# Nanobody design against a bacterial isochorismatase-like domain-containing protein

The target is an isochorismatase-like domain-containing protein from bacteria, and the binder is a 114-residue nanobody. Structures and verdicts on this page are all computed: each call of stronger or weaker rests on a predicted interface, not on a laboratory measurement. Residues are numbered sequentially along each chain shown. "The parent" means the best design so far.

Target sequence: MGELQLDMNKTAVMAMDFQKAIVTGVSMAQERGVVRKAKVVLDAARKAGLPVVHVVLQFREGHPEVSPRNQMFSILKQMGMFVAGRDEAKIDESLGPLKGDIIVTRPRVSAFYNSDLSSILNARGVDTVVLMGISTNWVVEGTARHAADADYRVIVLEDCCAGITQEAHDASVANILSQIAEVSTSEVFLAALC

Starting design: DVQLQESGGGLVQAGGSLRLSCAASGSYIDANFMGWWRQAPGKEREFVARINTAGDTYLADSVKGRFTISIDSAENTLALQMNRLKPEDTAVYYCFAFGYLIYWGQGTQVTVSS

In silico complex, binder last:
């Protein structure tokens, strides 16, 4: 049992890829109720004055950001997925965005890669990031690795994450996230805000 | 696991039509959408069409106006109606389902002769 201590002036909460198509397309996310748990976390973070950052995967019309050499993202381009403004790319309405929330668009796996996330976090003096999202083994792990390399304190709310499969989620947590981050839960995080 | 089985492929003359079907079996998970990719000899797979659970469709530019994708909810089958076929439509056609993982069928050969 670990108590989580947070510096409220240096901590941001990141909700990653809670987009309509991703939420409905990942059965583990539905089975675990990750959207419901994320809502409780985001509501509490807003009340505590922590920056709330929504990270979204999306592209301009025609996917000019996508190279045909990129195996994974070229599939998304061919399928016409995640074009900005289309319903499938929108954040789940129960999570926001609310006034004051920040939206970061990511063109690759890490929320940091070719985005304005670093600028936003630096401008706010943030050195601690609280991560949740879908999927555990992609955007969450990729962002956690980048954040750890950038000397952030990384906290992952495991119960607010879902992997492509349960096995992928467990492997990411056990093999990577436990080595580079504090793996915690929404309940522990909420207690730390009180 | 989801298992997908295509049927309806074959040899057809240019200008002709074929209808492909895809049946899902096993532990079917709510897929965000289903659809078709194809692979011509010596080429990489390319996207053809997708349909989501609400019936919204998206087709590749190369097949718009010629191909129609649909779901028969009573039979839990995916269909691809292919009209005005051209020799460049010759390929192995793969059904897929996307529930964040991509599940692939075995493929069915479509050959369009001129």
């Amino acid at each position: 049992m670990g108590e989580l201590q947070l510096d409220m002036n240096k901590t941001a909460v990141m909700a990653m890829d809670f987009q309509k198509a991703i939420v409905t397309g990942v059965s583990m996310a539905q089975e675990r109720g990750v959207v419901r748990k994320a809502k409780v976390v985001l509501d509490a973070a807003r009340k505590a004055g922590l920056p709330v950052v929504h990270v979204v995967l999306q592209f301009r019309e025609g996917h000019p950001e996508v190279s045909p050499r990129n195996q994974m993202f070229s599939i998304l381009k061919q399928m016409g997925m995640f074009v900005a403004g289309r319903d499938e790319a929108k954040i789940d309405e129960s999570l926001g965005p609310l006034k004051g929330d920040i939206i970061v668009t990511r063109p690759r796996v890490s929320a940091f890669y070719n985005s304005d996330l670093s600028s936003i976090l630096n401008a706010r003096g943030v050195d601690t990031v609280v991560l949740m999202g879908i999927s555990t083994n992609w955007v969450v792990e990729g962002t956690a690795r980048h954040a750890a390399d950038a000397d952030y304190r990384v906290i992952v709310l495991e119960d607010c994450c879902a992997g492509i499969t349960q096995e992928a989620h467990d492997a990411s947590v056990a093999n990577i996230l436990s080595q580079i981050a504090e793996v915690s839960t929404s309940e522990v995080f909420l207690a730390a805000l009180c | 696991d989801v298992q997908l089985q295509e049927s309806g492929g074959g040899l057809v003359q240019a200008g002709g039509s074929l209808r492909l079907s895809c049946a899902a079996s096993g532990s079917y998970i709510d897929a965000n959408f289903m659809g078709w990719w194809r692979q011509a000899p010596g080429k990489e797979r390319e996207f053809v069409a997708r349909i989501n659970t609400a019936g919204d469709t998206y087709l590749a530019d190369s097949v718009k106006g010629r191909f129609t994708i649909s779901i028969d909810s009573a039979e839990n089958t995916l269909a691809l109606q292919m009209n005005r076929l051209k020799p460049e439509d010759t390929a192995v056609y793969y059904c897929f389902a996307f529930g964040y993982l991509i599940y692939w069928g075995q493929g069915t050969q479509v050959t369009v002769s001129s």

In the starting model, the nanobody sat on a largely hydrophobic patch of the target. Framework W37 and F47, CDR1 F33, CDR2 Y58 and CDR3 F96 and F98 gathered around target M79 and its neighbors I75, Q78, G80 and M81. CDR2 R50 added a salt bridge to target E88 and a hydrogen bond to the backbone of M79. On another side, CDR1 N32 hydrogen-bonded to T24 and the backbone of A21, while CDR3 Y100 packed against I22, V26, S135 and I164. L101 also touched I164. This design was the first parent.

## 1. Y58R + F96Y

The design with mutations Y58R in CDR2 and F96Y in CDR3 had a much weaker modelled interaction, so the parent stayed. Y58 had packed on target M79 and G80, and F96 on M79. The new model was too uncertain to read contacts for either replacement. One possible reason is that arginine put a positive charge where an aromatic ring had rested on an apolar surface, but the two mutations were not separated.

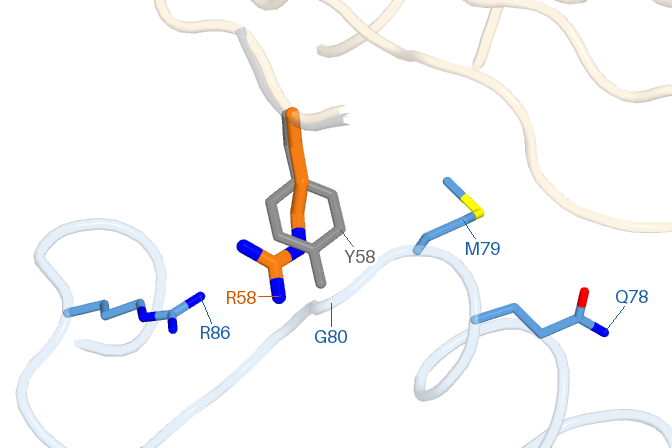
Close-up of Y58R laid onto the earlier design's pose, with the old side chain in gray, the new one in orange and target residues Q78, M79, G80 and R86 in blue. Only one of the repeated predictions is pictured each time, with dashes for its possible hydrogen bonds; the text counts only contacts that most of the models share.

## 2. D30Y + F98W

D30Y in CDR1 and F98W in CDR3 were together predicted to stabilize the complex, and both were carried forward in a new parent. D30 had made only marginal contact with target T24, whereas Y30 packed on S27 and Q30. At position 98, phenylalanine had packed on M81; tryptophan reached M79, M81 and F82. The larger aromatic surfaces probably helped, though the pair does not show which mattered more. The gain came despite the loss of the backbone hydrogen bond between F47 and target Q78.

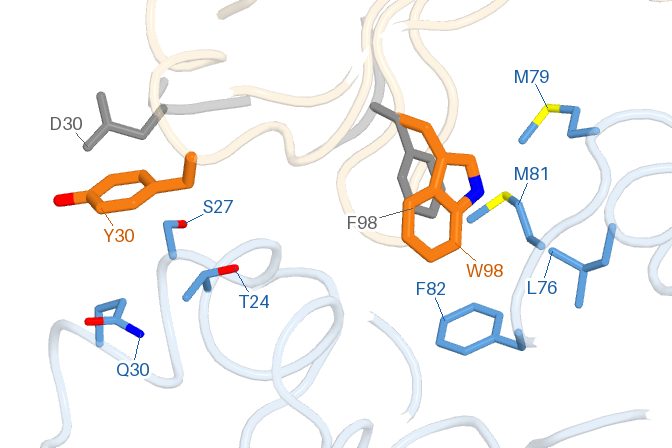
Close-up of F98W and D30Y with target residues T24, S27, Q30, L76, M79, M81 and F82.

## 3. N32I + T53S + Y100G

With N32I in CDR1, T53S in CDR2 and Y100G in CDR3, the modelled interaction was about as strong as before, and the parent was kept. I32 packed on target A21 and T24, giving up the hydrogen bond to T24. Position 53 had no steady contact either way. Y100 had packed on I22, V26, S135 and I164, but G100 only grazed G25, V26 and I164. The contacts do not explain why so large a loss cost so little; the other mutations may have compensated.

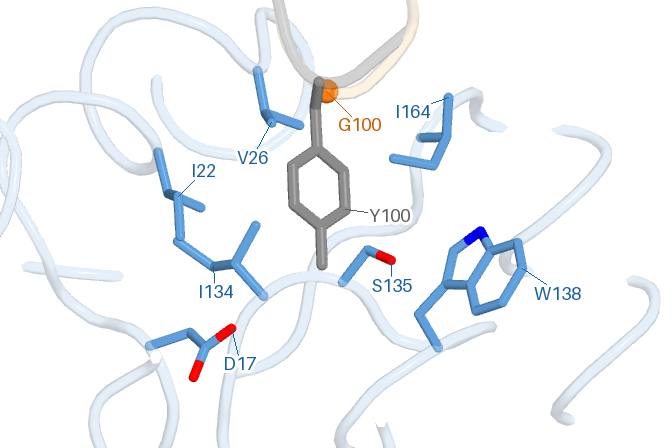
Close-up of Y100G with target residues D17, I22, V26, I134, S135, W138 and I164.

## 4. A54L + Y100G

A54L in CDR2, combined with Y100G, left the predicted strength essentially unchanged, so neither was adopted. L54 found no steady contact with the target, just like A54 before it. G100 again kept only faint contact with G25, V26 and I164, and W98 lost its packing on F82. Once more, the missing tyrosine contacts had no matching penalty in the prediction, and the model offers no clear reason.

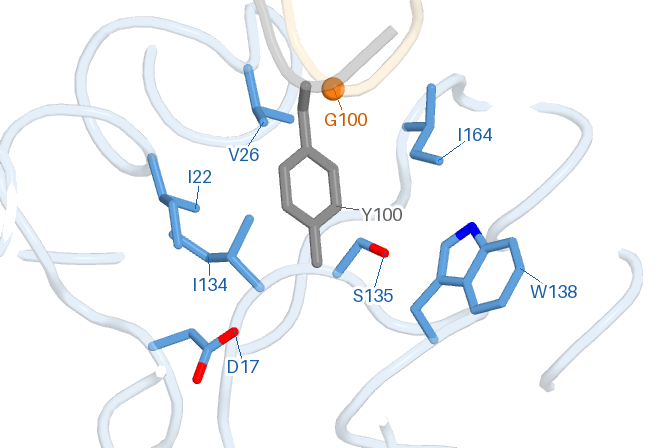
Close-up of Y100G with target residues D17, I22, V26, I134, S135, W138 and I164.

## 5. Y30F + R50Y + Y58F

This design, with Y30F in CDR1 and R50Y and Y58F in CDR2, was predicted to destabilize the complex strongly; the parent did not change. R50 had bridged to target E88 and hydrogen-bonded to the backbone of M79 and G80. Y50 packed on M79 and M81 instead. F30 lost the contacts with S27 and Q30, and F58 slipped from M79 and G80 to a faint touch on R86. Losing the positive charge opposite E88 is a plausible contributor, but three mutations changed at once.

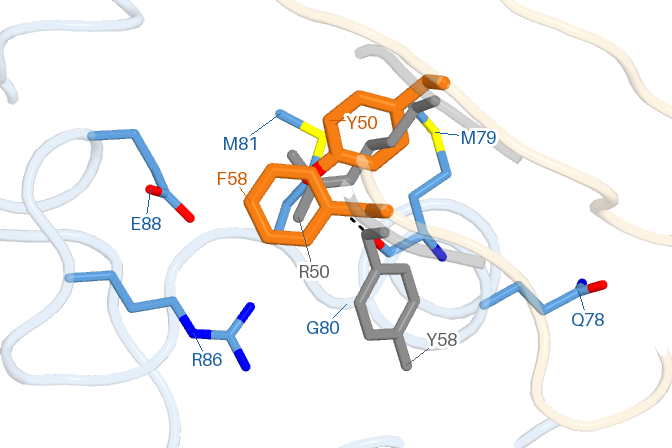
Close-up of R50Y and Y58F with target residues Q78, M79, G80, M81, R86 and E88.

## 6. Y58P + Y100E + L101Y

Replacing three residues, with Y58P in CDR2 and Y100E and L101Y in CDR3, made little difference to the modelled interaction, and the parent stood. The binder settled into a shifted pose. P58 barely met target M79, E100 made slight contact with I164, T165 and A168, and Y101 lost the leucine's packing on I164. W98 left M81 and F82 for M72, while Y28 gained T165 and F33 gained G25. These new contacts may have offset the losses.

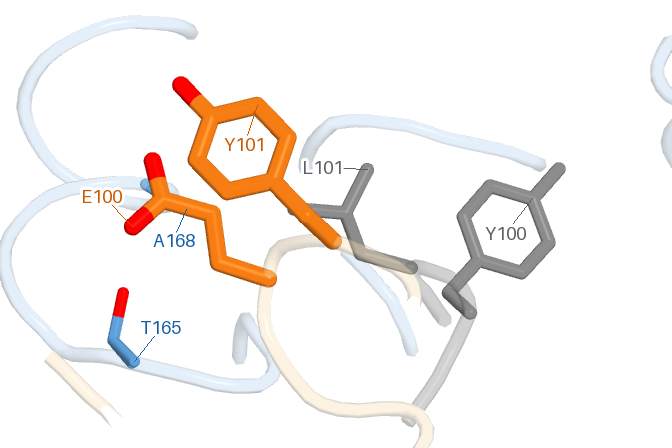
Close-up of Y100E and L101Y, with the old binder laid onto the new pose and target residues T165 and A168 shown.

## 7. T53S + L101R

T53S in CDR2 and L101R in CDR3 gave a weaker modelled interaction, and the parent was retained. S53 gained a hydrogen bond to the backbone of target T24, and N52 and A54 also picked up contacts with T24. Against that, R101 lost the leucine's packing on I164, W37 let go of I75, and Y58 came away from M79 and G80 as the pose shifted. Swapping a hydrophobic side chain for a charged one next to I164 may have been unfavorable.

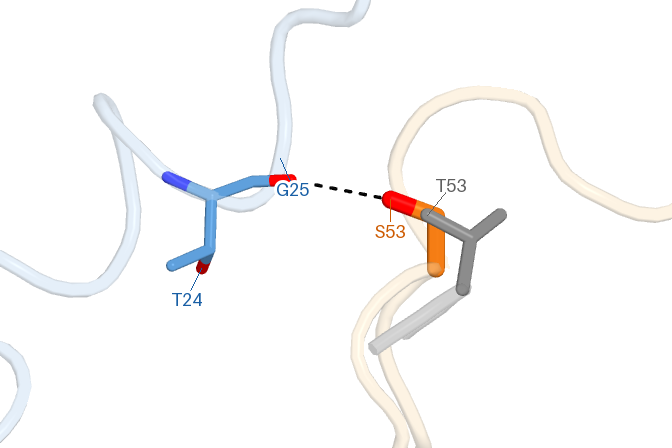
Close-up of T53S, with the old binder laid onto the new pose and target residues T24 and G25 shown.

## 8. Y100W + L101A

Two neighboring CDR3 mutations, Y100W and L101A, were predicted to destabilize the complex, so the parent remained in place. W100 kept the packing on target I164 but lost I22, V26 and S135. A101 made no steady contact where L101 had packed on I164, and W98 lost F82. A larger aromatic ring did not mean broader contact here, and alanine's small side chain probably left less hydrophobic surface to bury.

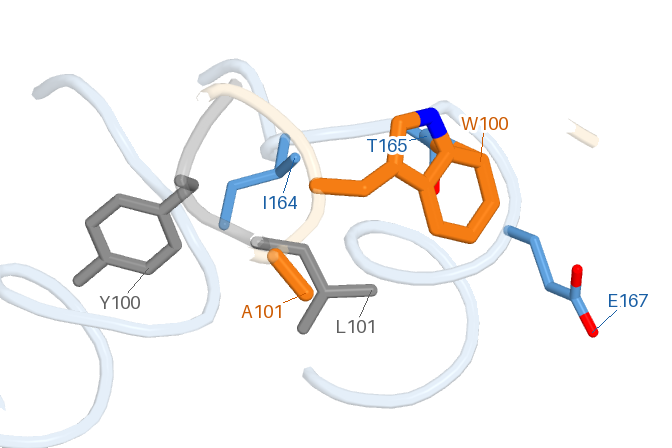
Close-up of Y100W and L101A, with the old binder laid onto the new pose and target residues I164, T165 and E167 shown.

## 9. F33Y + Y58F

F33Y in CDR1 and Y58F in CDR2 came out level with the parent, which was kept. Y33 still packed on target M81 and added a hydrogen bond to E88, while R50 lost its salt bridge to that same residue. One polar contact may thus have stood in for the other. F58 kept the packing on M79 and G80, consistent with the aromatic ring supplying most of the contact there.

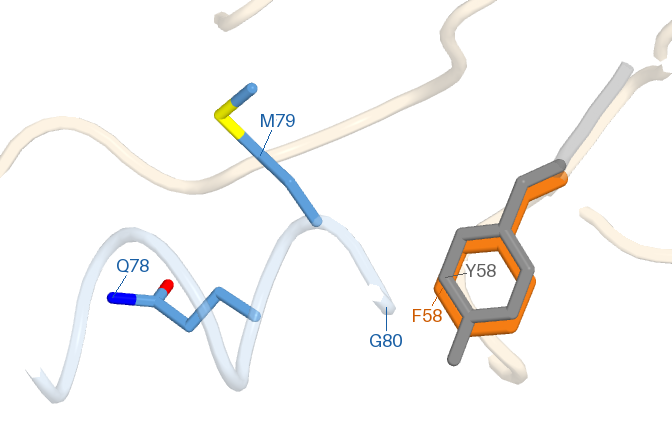
Close-up of Y58F with target residues Q78, M79 and G80.

## 10. Y30D + G99N + Y100G

Y30D in CDR1, with G99N and Y100G in CDR3, was predicted to bind about as well as the parent, and nothing was carried forward. D30 gave up the tyrosine's packing on target S27 and Q30 for a slight touch on T24. N99 only brushed G25 and V26, and G100 was left with marginal contact to I164. The model showed clear losses without a matching drop, and the contacts do not say why.

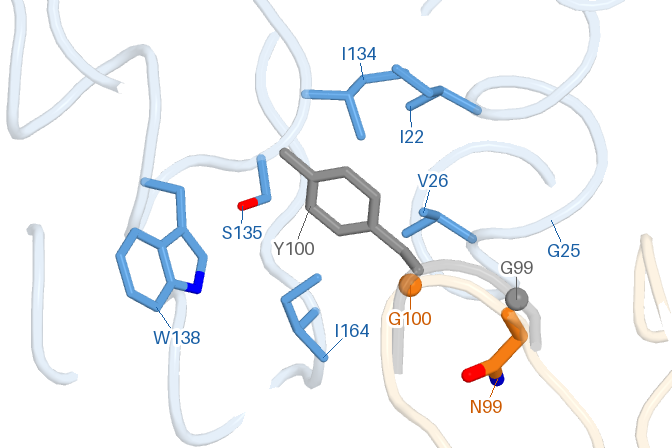
Close-up of Y100G and G99N with target residues I22, G25, V26, I134, S135, W138 and I164.

## 11. N32I + W98Y

N32I in CDR1 together with W98Y in CDR3 weakened the modelled interaction, leaving the parent as it was. I32 lost the hydrogen bond to target T24 and only skimmed A21, G25 and V26. Y98 packed on I75, L76 and M79, but no longer on M81 or F82, and Y100 lost I22 and V26. Tyrosine's smaller aromatic surface may have served this patch less well than tryptophan's.

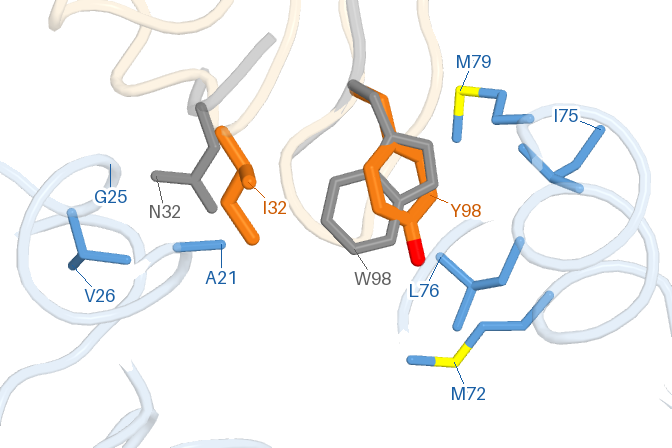
Close-up of W98Y and N32I, with the old binder laid onto the new pose and target residues A21, G25, V26, M72, I75, L76 and M79 shown.

## 12. Y58H + Y100R

The mutations Y58H in CDR2 and Y100R in CDR3 led to a far weaker predicted interaction, and the parent was unchanged. H58 barely reached target M79 and R86, and R100 merely grazed E167 after giving up the whole tyrosine contact set. The pose shifted: W98 gained I75 and L76 but lost F82, W37 lost I75, and L101 lost I164. Replacing two aromatic residues with more polar ones probably cost hydrophobic packing.

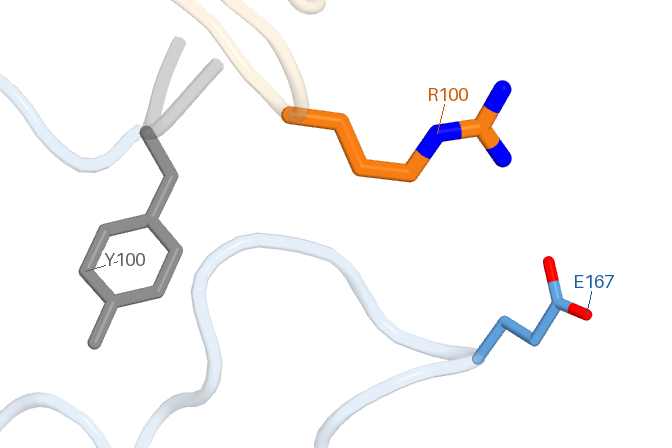
Close-up of Y100R, with the old binder laid onto the new pose and target residue E167 shown.

## 13. Y100Q + L101A

Y100Q and L101A, both in CDR3, made the modelled complex less stable, and the parent held. Q100 packed on target T165 instead of I22, V26, S135 and I164, while A101 lost the contact with I164. In the shifted pose W98 gained M72 and L76 but gave up F82, and W37 gave up I75. A likely factor is the reduced hydrophobic surface at two adjacent positions, whose effects cannot be separated.

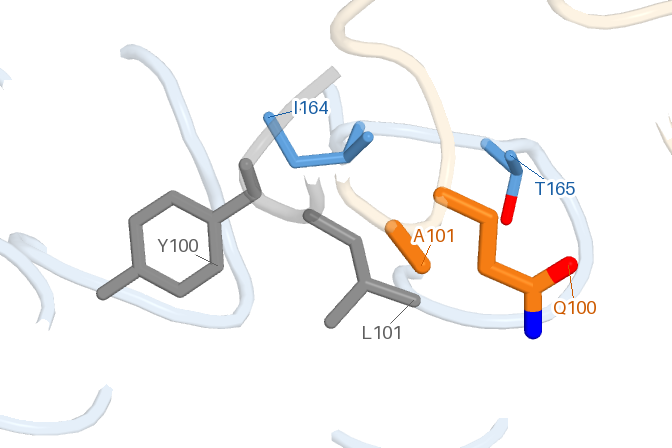
Close-up of Y100Q and L101A, with the old binder laid onto the new pose and target residues I164 and T165 shown.

## 14. N32I + A54L

N32I in CDR1 and A54L in CDR2 strengthened the modelled interaction, and this design became the parent with both mutations in place. I32 traded the hydrogen bond to target T24 for packing on A21, I22, G25 and V26. L54, unlike A54, packed on K20, A21, T24, D87 and E88. Y30 also gained I164, F33 gained F82, and N52 hydrogen-bonded to E88. Added hydrophobic surface probably outweighed the contacts lost by W37, W98 and Y100.

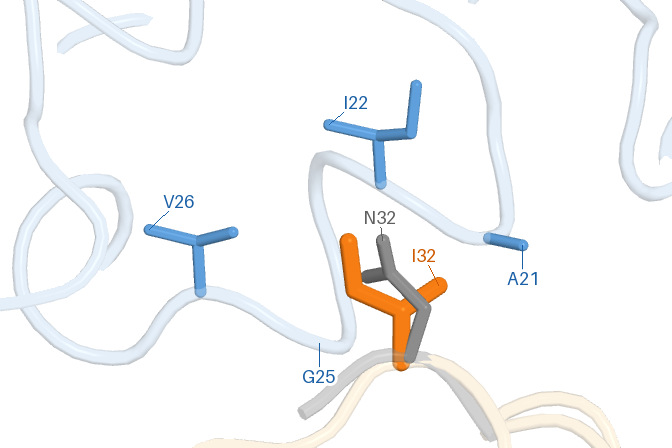
Close-up of N32I, with the old binder laid onto the new pose and target residues A21, I22, G25 and V26 shown.

## 15. L54Y + Y58I

Two CDR2 mutations, L54Y and Y58I, were predicted to destabilize the complex severely, so the parent kept L54 and Y58. Y54 packed only on target K20 and A21, losing T24, D87 and E88. I58 held on to G80 but not M79. Elsewhere, Y30 lost I164 and F47 lost Q78. The missing aromatic ring at position 58 may have contributed, though the change at 54 came with it.

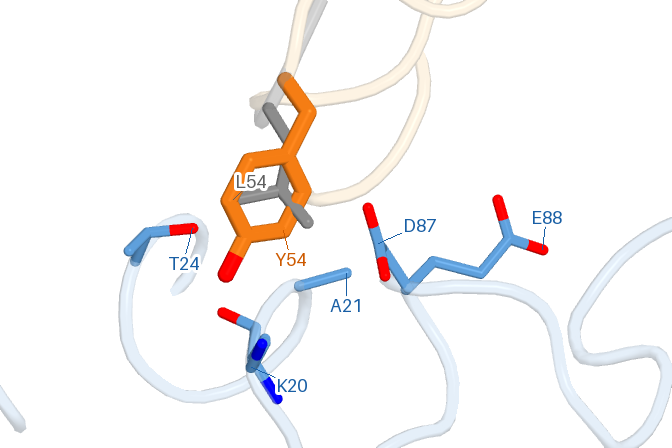
Close-up of L54Y with target residues K20, A21, T24, D87 and E88.

## 16. Y30D + A31F + G99N

With Y30D and A31F in CDR1 and G99N in CDR3, the predicted interaction became stronger, and all three mutations entered the new parent. Y30 had packed on target S27, I164 and T165. D30 packed on G25, V26 and S27, with hydrogen bonds to both the side chain and backbone of S27. F31, like A31, barely met G25, while N99 packed on I164. The new polar contacts at S27 may explain part of the gain, which outlasted the loss of packing by T53 on T24 and L101 on I164.

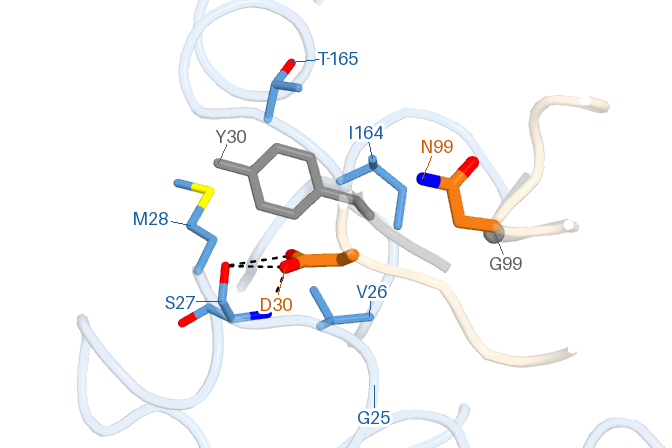
Close-up of Y30D and G99N with target residues G25, V26, S27, M28, I164 and T165.

## The best design

The last parent was the best design overall, with a far stronger predicted interaction than the starting design. It differed from the start by A31F, N32I, A54L, F98W and G99N; position 30 had returned to its original aspartate.

Final design: DVQLQESGGGLVQAGGSLRLSCAASGSYIDFIFMGWWRQAPGKEREFVARINTLGDTYLADSVKGRFTISIDSAENTLALQMNRLKPEDTAVYYCFAWNYLIYWGQGTQVTVSS

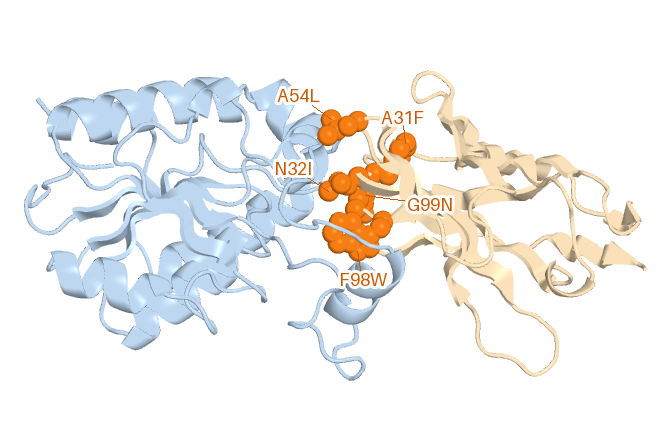
The whole final complex, with the target in pale blue, the binder in pale orange and the side chains that differ from the start as orange spheres.

## What this target wants from a binder

The predictions favor a hydrophobic core around target I75, L76, Q78, M79 and M81, filled by W37, F47, F96 and W98. Tryptophan at 98 appeared in every gain, while tyrosine there accompanied a loss. At 58, an aromatic ring that rests on M79 and G80 looks useful: phenylalanine held that contact in one level result, whereas arginine, histidine and isoleucine all came with large losses. Proline was tolerated in a shifted pose.

R50 suits the acidic E88, and its replacement by tyrosine coincided with a steep drop, though alongside other changes. Isoleucine at 32 and leucine at 54 look best as a pair, covering A21 and its surroundings; either one in other combinations brought no gain. At 30, both tyrosine and aspartate featured in improved designs, so the surroundings seem to matter as much as the residue.

Y100 touches S135, W138 and I164 in the final model, yet glycine repeatedly left the prediction level, so its importance remains open. Arginine, glutamine and tryptophan there came with losses, always beside another mutation. At 101, avoiding alanine and arginine seems prudent. More broadly, the predictions advise against trading well-packed hydrophobic or aromatic side chains for charged or much smaller ones, with position 100 as the reminder that a lost contact does not always carry a predicted cost.